The target is a tRNA (guanine-N(7)-)-methyltransferase from Planctomycetota.

Target sequence: MSQNPSNPHVPGKSDRFSGGKLGHGRELDVAPGKIGVSPEEYPALPDEVMSNPLAGRLDPRRWFAAPANRFEIEIGCGKGTFILNVAKENPHTNFLGIEWEGAFYAYTADRVRRAALGNVRLLHADAVAFLKWRCPNEIVNTIHLYYSDPWPKSKHHKNRVVQDKFLEQAWRALAPGGELRIVTDHDEYWAWMETFFARWTDATHAPGGRVFSRELFVAPEWVGEGQVVATNYEKKMCGETKKPHATVLRKS

Starting binder: MSLRDILDELEDEYGDNDYAQFKIFHKYQEYAREPDLSKSKVDDIKRDYKKVHDKYEDFRRRQ

This is the structural model for those sequences.
Amino acid sequence: MSQNPSNPHVPGKSDRFSGGKLGHGRELDVAPGKIGVSPEEYPALPDEVMSNPLAGRLDPRRWFAAPANRFEIEIGCGKGTFILNVAKENPHTNFLGIEWEGAFYAYTADRVRRAALGNVRLLHADAVAFLKWRCPNEIVNTIHLYYSDPWPKSKHHKNRVVQDKFLEQAWRALAPGGELRIVTDHDEYWAWMETFFARWTDATHAPGGRVFSRELFVAPEWVGEGQVVATNYEKKMCGETKKPHATVLRKS
Amino acid sequence: MSLRDILDELEDEYGDNDYAQFKIFHKYQEYAREPDLSKSKVDDIKRDYKKVHDKYEDFRRRQ
Repeated sequence: MSQNPSNPHVPGKSDRFSGGKLGHGRELDVAPGKIGVSPEEYPALPDEVMSNPLAGRLDPRRWFAAPANRFEIEIGCGKGTFILNVAKENPHTNFLGIEWEGAFYAYTADRVRRAALGNVRLLHADAVAFLKWRCPNEIVNTIHLYYSDPWPKSKHHKNRVVQDKFLEQAWRALAPGGELRIVTDHDEYWAWMETFFARWTDATHAPGGRVFSRELFVAPEWVGEGQVVATNYEKKMCGETKKPHATVLRKS
Repeated sequence: MSLRDILDELEDEYGDNDYAQFKIFHKYQEYAREPDLSKSKVDDIKRDYKKVHDKYEDFRRRQ
């Protein structure tokens, strides 16, 4: 067991962080090993992956009390409003939230802890890198990508989630019949996404023959009128006349 | 400078290396919430990144 008291991932000890502006000064507790994925559960990537990609695989379903349940991922959970809502509505599905930004990660993990949700775990990581290096083939039933950062400056387009490298790993990680659900309200980013969707839904152009079929996005039953996925962002935008762009990419 | 700033600088300097980016983010993620890391921590991160980058490049050249 770690003897470093400044390490927020010490087993059996709750992590406490200042909430700053996001937490309104409240201490945020990520509850490592219960809500936040702990260092013991997420060891360093072995160098062997350079020659053997399977050496890096970790089955994240084992991080849940009922690992045989359906398994879904939300990429970029923000303040956690979607992942909390969907987890409450689907108590027999396991949800992994992956968040790069440490303040949002801590905020969302603390919200999950206070809501006492047993079917949610949070990972502080780059989601595309997690899919590439750690996630086994064909274990994910649904990947949710809602309102991801559009990175409007061309210098930063490399940071956009929706690219070939993501779609390749999403296709691999999705179980047969699984789906990738995407929503954005940013028109230019949507146009960007559409160029990838065109290739990845065309059997003659799909990289490595890995093709999706495209379906209409249907909002979950529990989502109120005028919303698509009921994120905190959508609640703030409720009443605007412009509707967000949404789609489903299905792995056959 | 934050961990994000450091990793962005390293990508600009060394080029795209998602293996090195992943390994270094994972090793230093306890600092990912710090807005300004000390000079010595910045130097540690850059040194570790170079080691990982050079190991990866040595492996790739032997392929």

Every structure and every effect on binding described here is a computational prediction, not a measurement.

The first variant combines H26->R and E30->D. The binder's H26, in helix 2, hydrogen-bonds to the backbone of target Y42 and rests against Y42, P43 and A44, while its loop residue E30 only grazes target N7. After these mutations, the binder is predicted to bind more loosely, and the starting design remains the current lead. R26 keeps both contacts with Y42 but leaves P43 and A44, and D30 has no lasting partner. A flexible arginine may cover this target loop less well than a ring, though either mutation could be responsible.

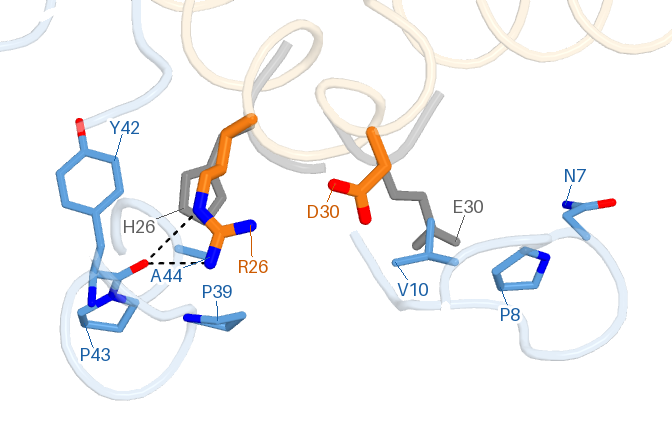
H26->R and E30->D near target N7, Y42, P43 and A44, with old side chains in gray, new ones in orange and target residues in blue. These views use one predicted model apiece and draw its polar contacts as dashes; the discussion ignores those that don't recur across predictions.

R4->W and E11->D both fall in helix 1, where R4 lies against target W100 and E11 forms a salt bridge with target K158. If you make this pair of mutations, predicted binding goes down. W4 touches target W151 as well as W100, and D11 keeps the salt bridge, so the contacts offer no explanation for the decline.

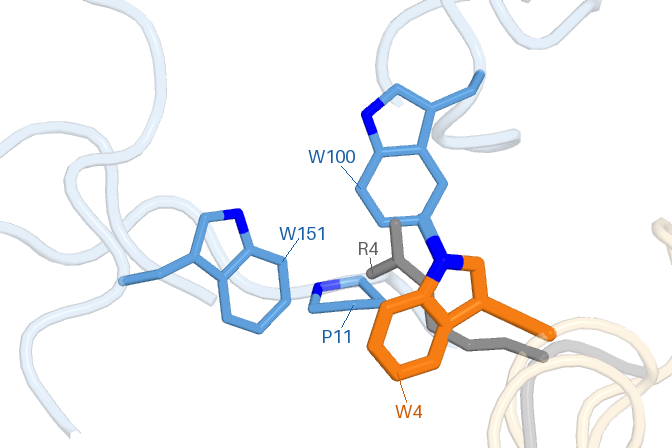
R4->W with target P11, W100 and W151.

The next variant pairs L7->I with D18->E. L7, in helix 1, has no regular contact with the target, whereas D18, in helix 2, sits against target K132 in a salt bridge. Carrying both mutations, the binder is expected to be much weaker than the current lead. I7 still has no partner, E18 pairs with target K165 as well as K132, and the binder shifts on the target. The longer acid may pull it out of register, or the branched isoleucine may disturb helix 1.

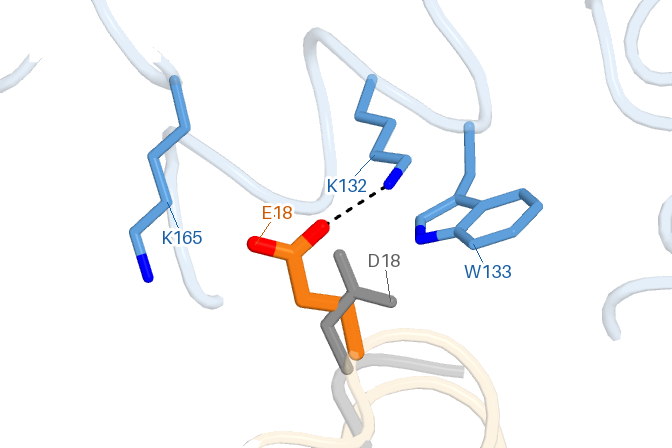
D18->E with target K132, W133 and K165.

K23->F replaces a helix 2 lysine that lies along target L45, hydrogen-bonds to its backbone and forms a salt bridge with target D47. With this mutation, the computed affinity falls sharply, and the binder can no longer be placed reliably on the target. Phenylalanine offers neither a charge nor a side-chain hydrogen-bond donor, so the lysine's polar tip probably helps anchor the complex.

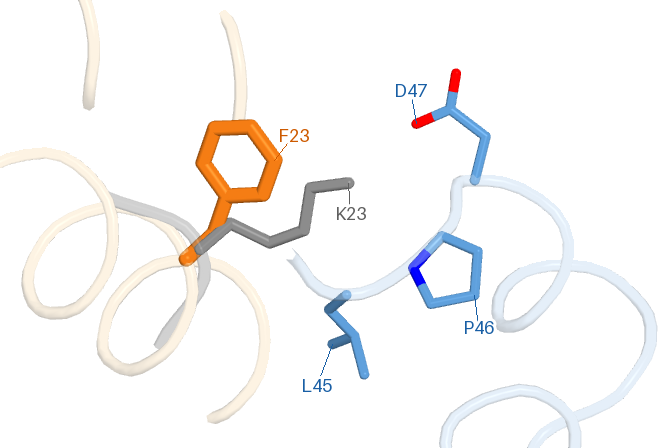
K23->F with target L45, P46 and D47.

A32->S adds a hydroxyl to a binder loop residue that just brushes target H124. This variant's affinity is estimated to be higher than that of the current lead, and it takes over that role. S32 hydrogen-bonds to H124, while the binder's Q29 settles against the same histidine and its R33 against target A103. The hydroxyl plausibly secures the loop with little added bulk.

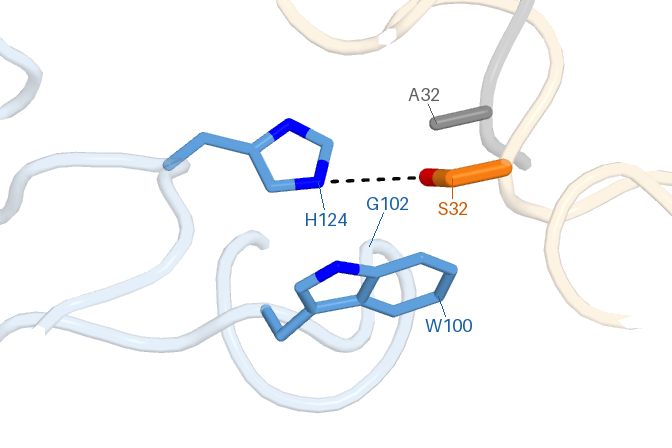
A32->S with target W100, G102 and H124.

R4->K and E11->K are made together on the new lead. Here R4 contacts target W100 and W151 and pairs with target E101, while E11 pairs with target K158. After these mutations, the binder is predicted to bind as before, and neither is kept. K4 preserves the arginine's contacts. K11 lies against K158 and hydrogen-bonds to target N159, but sits near the like charge of target K165. The binder's D8 and D16 form salt bridges with K158 and K165, respectively, which may offset the charge reversal and the loss of a hydrogen bond from its Q29 to the target H124 backbone.

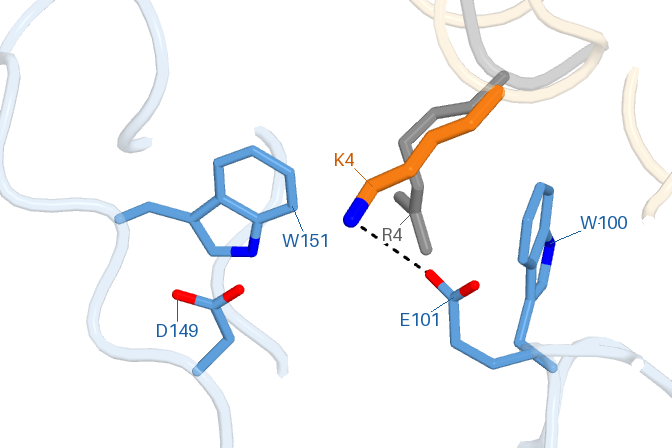
R4->K with target W100, E101, D149 and W151.

K55->Y alters a helix 3 residue that forms a salt bridge with target D47 and touches target M50. If you make this mutation, predicted binding stays put, so the lead retains K55. The tyrosine lies against both D47 and M50, and ring packing may stand in for the ion pair. Elsewhere, the binder's D8 gains a hydrogen bond to target N159 and its R33 leaves target A103.

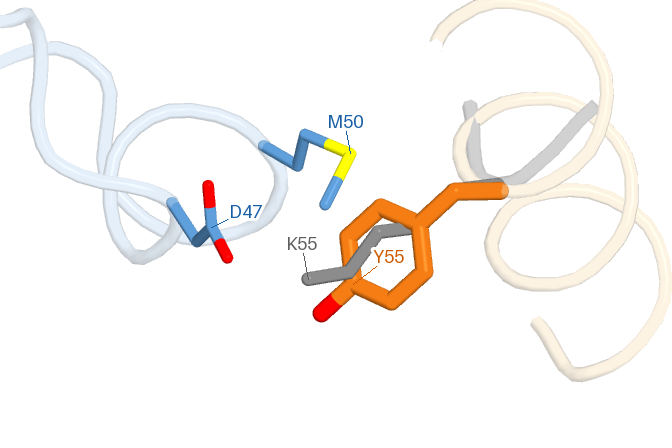
K55->Y with target D47 and M50.

E11->R, made alone, reverses the charge of the binder residue paired with target K158. Carrying it, the binder is no different in predicted strength from the current lead, which stands. R11 rests against K158 and hydrogen-bonds to target N159, while the binder's Q29 loses its bond to the target H124 backbone. The original salt bridge appears dispensable, as solvent-exposed ion pairs often are.

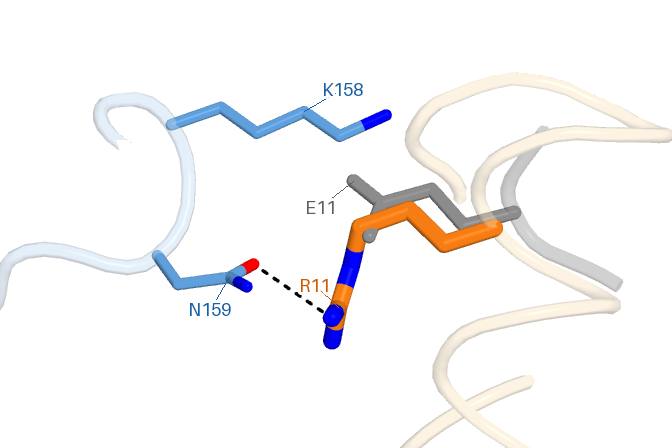
E11->R with target K158 and N159.

E11->D keeps the negative charge facing target K158 but shortens the side chain. With this mutation, the modelled affinity stays where it was, and the lead keeps E11. D11 still makes the salt bridge. This tolerance suggests that tryptophan was the costly half of the earlier R4->W and E11->D pair, although that pair was made before S32 was present.

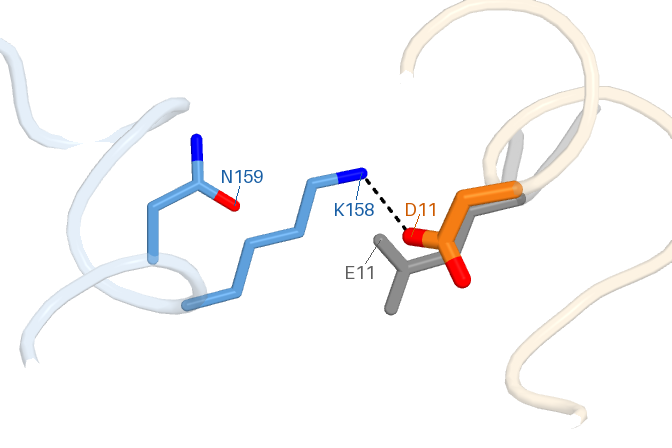
E11->D with target K158 and N159.

Q29->N shortens a binder loop residue that lies against target H124 and hydrogen-bonds to its backbone. The variant's affinity is estimated to exceed that of the current lead, so N29 is carried forward with S32. The asparagine makes the same contacts, which leaves the gain unexplained. One possibility is that a shorter side chain gives up less freedom on binding.

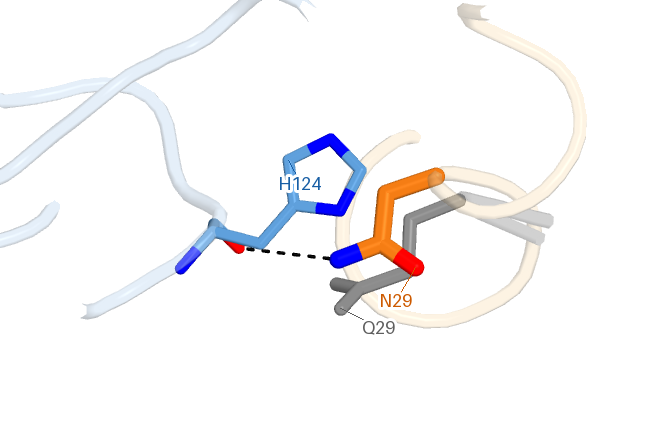
Q29->N with target H124.

E30->A removes the acid from the neighboring loop position, which in this lead only skims target H124. After this mutation, the binder is expected to bind more loosely, and E30 is retained. A30 makes no consistent contact, but so faint a touch hardly accounts for the decline. The glutamate may instead support the loop's shape or contribute through longer-range electrostatics.

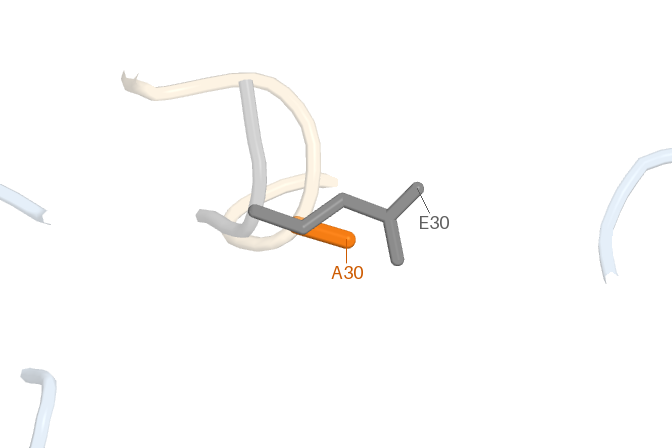
E30->A, with no target residue close enough to be drawn.

D18->N neutralizes the binder aspartate that sits against target K132 in a salt bridge. If you make this mutation, predicted binding drops steeply, and the variant is set aside. N18 still touches K132 and hydrogen-bonds to both it and target W133. Because the two side chains are nearly the same size, the missing charge is the likely cause. The earlier variant containing D18->E hints that length could matter too.

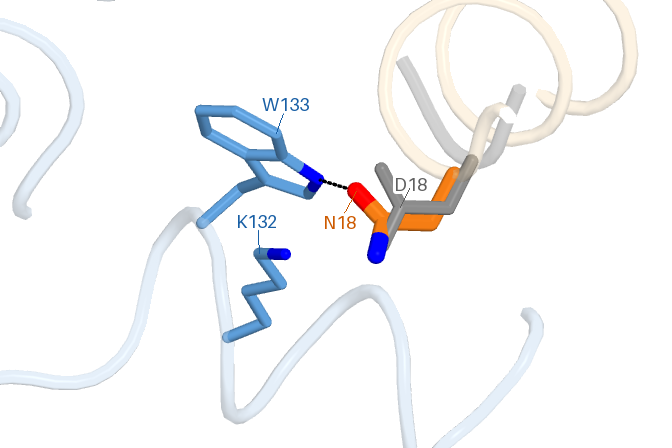
D18->N with target K132 and W133.

R4->N and E11->I change the binder's contacts with target W100 and W151 and with target K158, respectively. Carrying this pair, the binder is predicted to be far weaker than the current lead. N4 reaches only W100, and I11 has no stable partner. The binder's S32 also loses its contact with W100 and a hydrogen bond to the target G102 backbone. Since position 11 has accepted either charge, the short asparagine is a suspect, but a branched, nonpolar residue at 11 may carry its own cost.

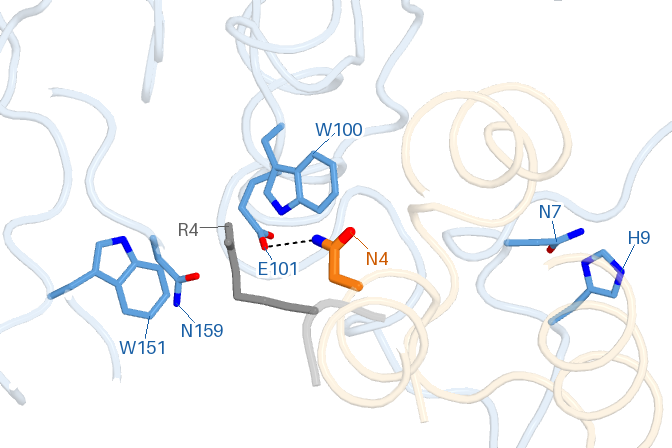
R4->N with target W100, E101, W151 and N159.

P35->N replaces a binder loop proline that has no sustained contact with the target. With this mutation, the computed affinity is essentially unchanged, and the proline stays. N35 finds no partner either, and the loop apparently does not depend on proline's rigidity.

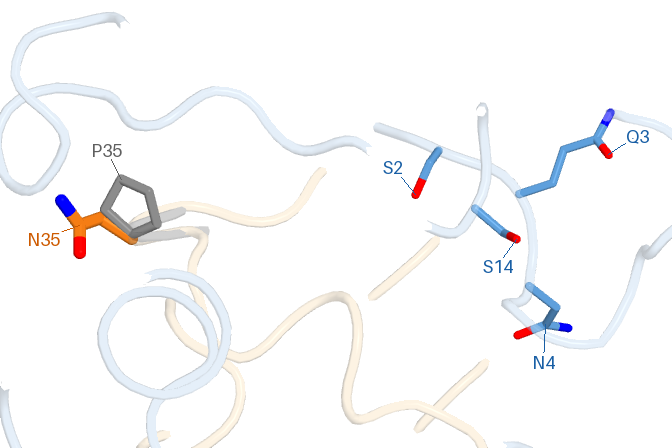
P35->N with target S2, Q3, N4 and S14.

H26->V replaces the binder histidine that, in this lead, hydrogen-bonds to the target Y42 backbone and touches Y42 and A44. The variant's affinity is estimated to be lower than that of the current lead. V26 keeps none of these contacts, and the binder's R33 comes away from target F17. Valine is probably too short for this target loop, and its side chain cannot hydrogen-bond.

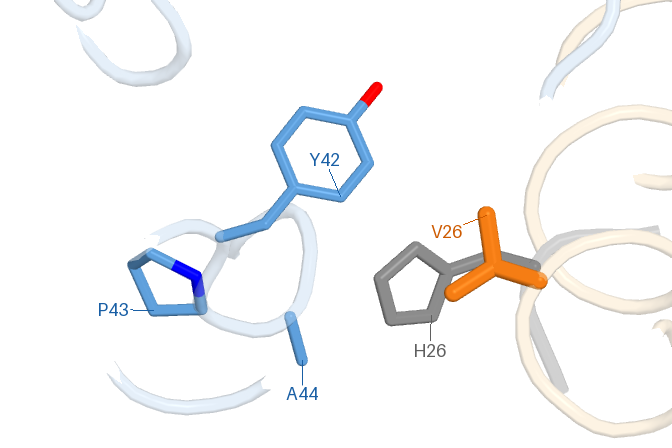
H26->V with target Y42, P43 and A44.

F25->K puts a charge in place of a helix 2 ring that nestles against target W100, H124 and A125. After this mutation, the binder is predicted to bind much more loosely. K25 still touches W100 and forms a salt bridge with target D126, but leaves H124 and A125, and the binder's H26 loses its bond to the target Y42 backbone. The new ion pair seems a poor exchange for a flat, nonpolar face among the target's rings.

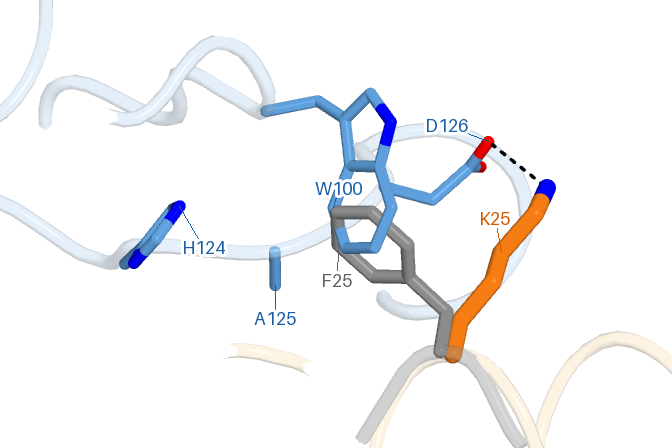
F25->K with target W100, H124, A125 and D126.

F25->I and H26->Y change both of these binder rings, the first facing target W100, H124 and A125, the second facing target Y42 and A44. If you make the two mutations, predicted binding goes down, and the lead is unchanged. Y26 hydrogen-bonds to the backbones of Y42 and A44 and contacts both residues and target P43, while the binder's D18 picks up target W133. I25 touches W100 and target D126 but, like lysine, misses H124 and A125. That points toward the loss of phenylalanine, though the two effects cannot be separated.

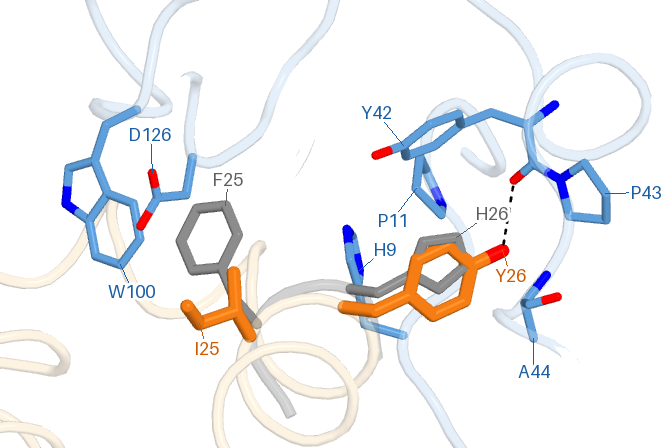
F25->I and H26->Y with target Y42, P43, A44, W100 and D126.

R4->Y and E11->R are made together, replacing the binder arginine against target W100 and W151 and the glutamate paired with target K158. Carrying both, the binder is expected to be stronger than the current lead, and it becomes the new one. Y4 lies against W100 and hydrogen-bonds to the backbones of target W100 and G102, while R11 has no settled contact. The binder shifts, bringing its L7 onto W100, D18 onto target W133 and F22 onto target F130. In exchange, its N29 loses the bond to the target H124 backbone, and its S32 lets go of W100 and G102. E11->R alone was neutral on an earlier lead, so the tyrosine, with a hydroxyl that tryptophan lacks, is the likelier source of the gain, although it was never tried alone.

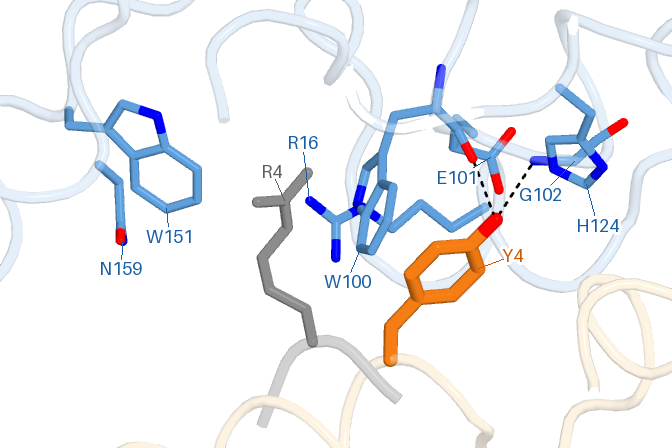
R4->Y with target W100, E101, G102 and W151.

This variant is the best overall. It carries R4->Y, E11->R, Q29->N and A32->S, has a confidently modelled interface, and is predicted to bind far better than the starting design.

Final binder: MSLYDILDELRDEYGDNDYAQFKIFHKYNEYSREPDLSKSKVDDIKRDYKKVHDKYEDFRRRQ

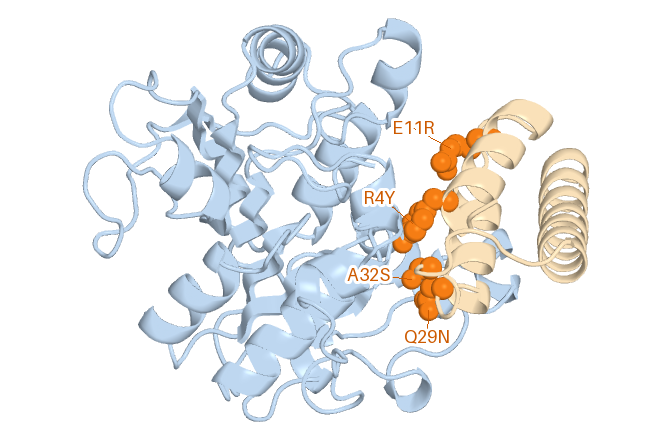
The whole final complex, with the target in pale blue, the binder in pale orange and the side chains that differ from the start as orange spheres.

For this target, the predictions favor an interface built around the binder's helix 2. They favor aspartate at 18 opposite target K132, lysine at 23 for target L45 and D47, phenylalanine at 25 against target W100, H124 and A125, and histidine at 26 to reach the target Y42 backbone. The binder's Y19 and F22 cover a largely nonpolar patch around target L45 and W133, and its Y56 and F59 cover target M50, though none of these four was mutated.

Around that core, the predictions favor small polar residues at binder positions 29 and 32, near target H124, with glutamate kept at 30. Tyrosine at 4, in the company of R11, appears to suit target W100 and the adjoining backbone. Position 11 accepts either charge, 35 accepts asparagine and 55 accepts tyrosine. The clearest changes to avoid are neutralizing D18, making K23 aromatic, putting a charge at 25 and shrinking H26 to valine. An added salt bridge or hydrogen bond is no guarantee of tighter predicted binding, especially when it displaces a contact in helix 2.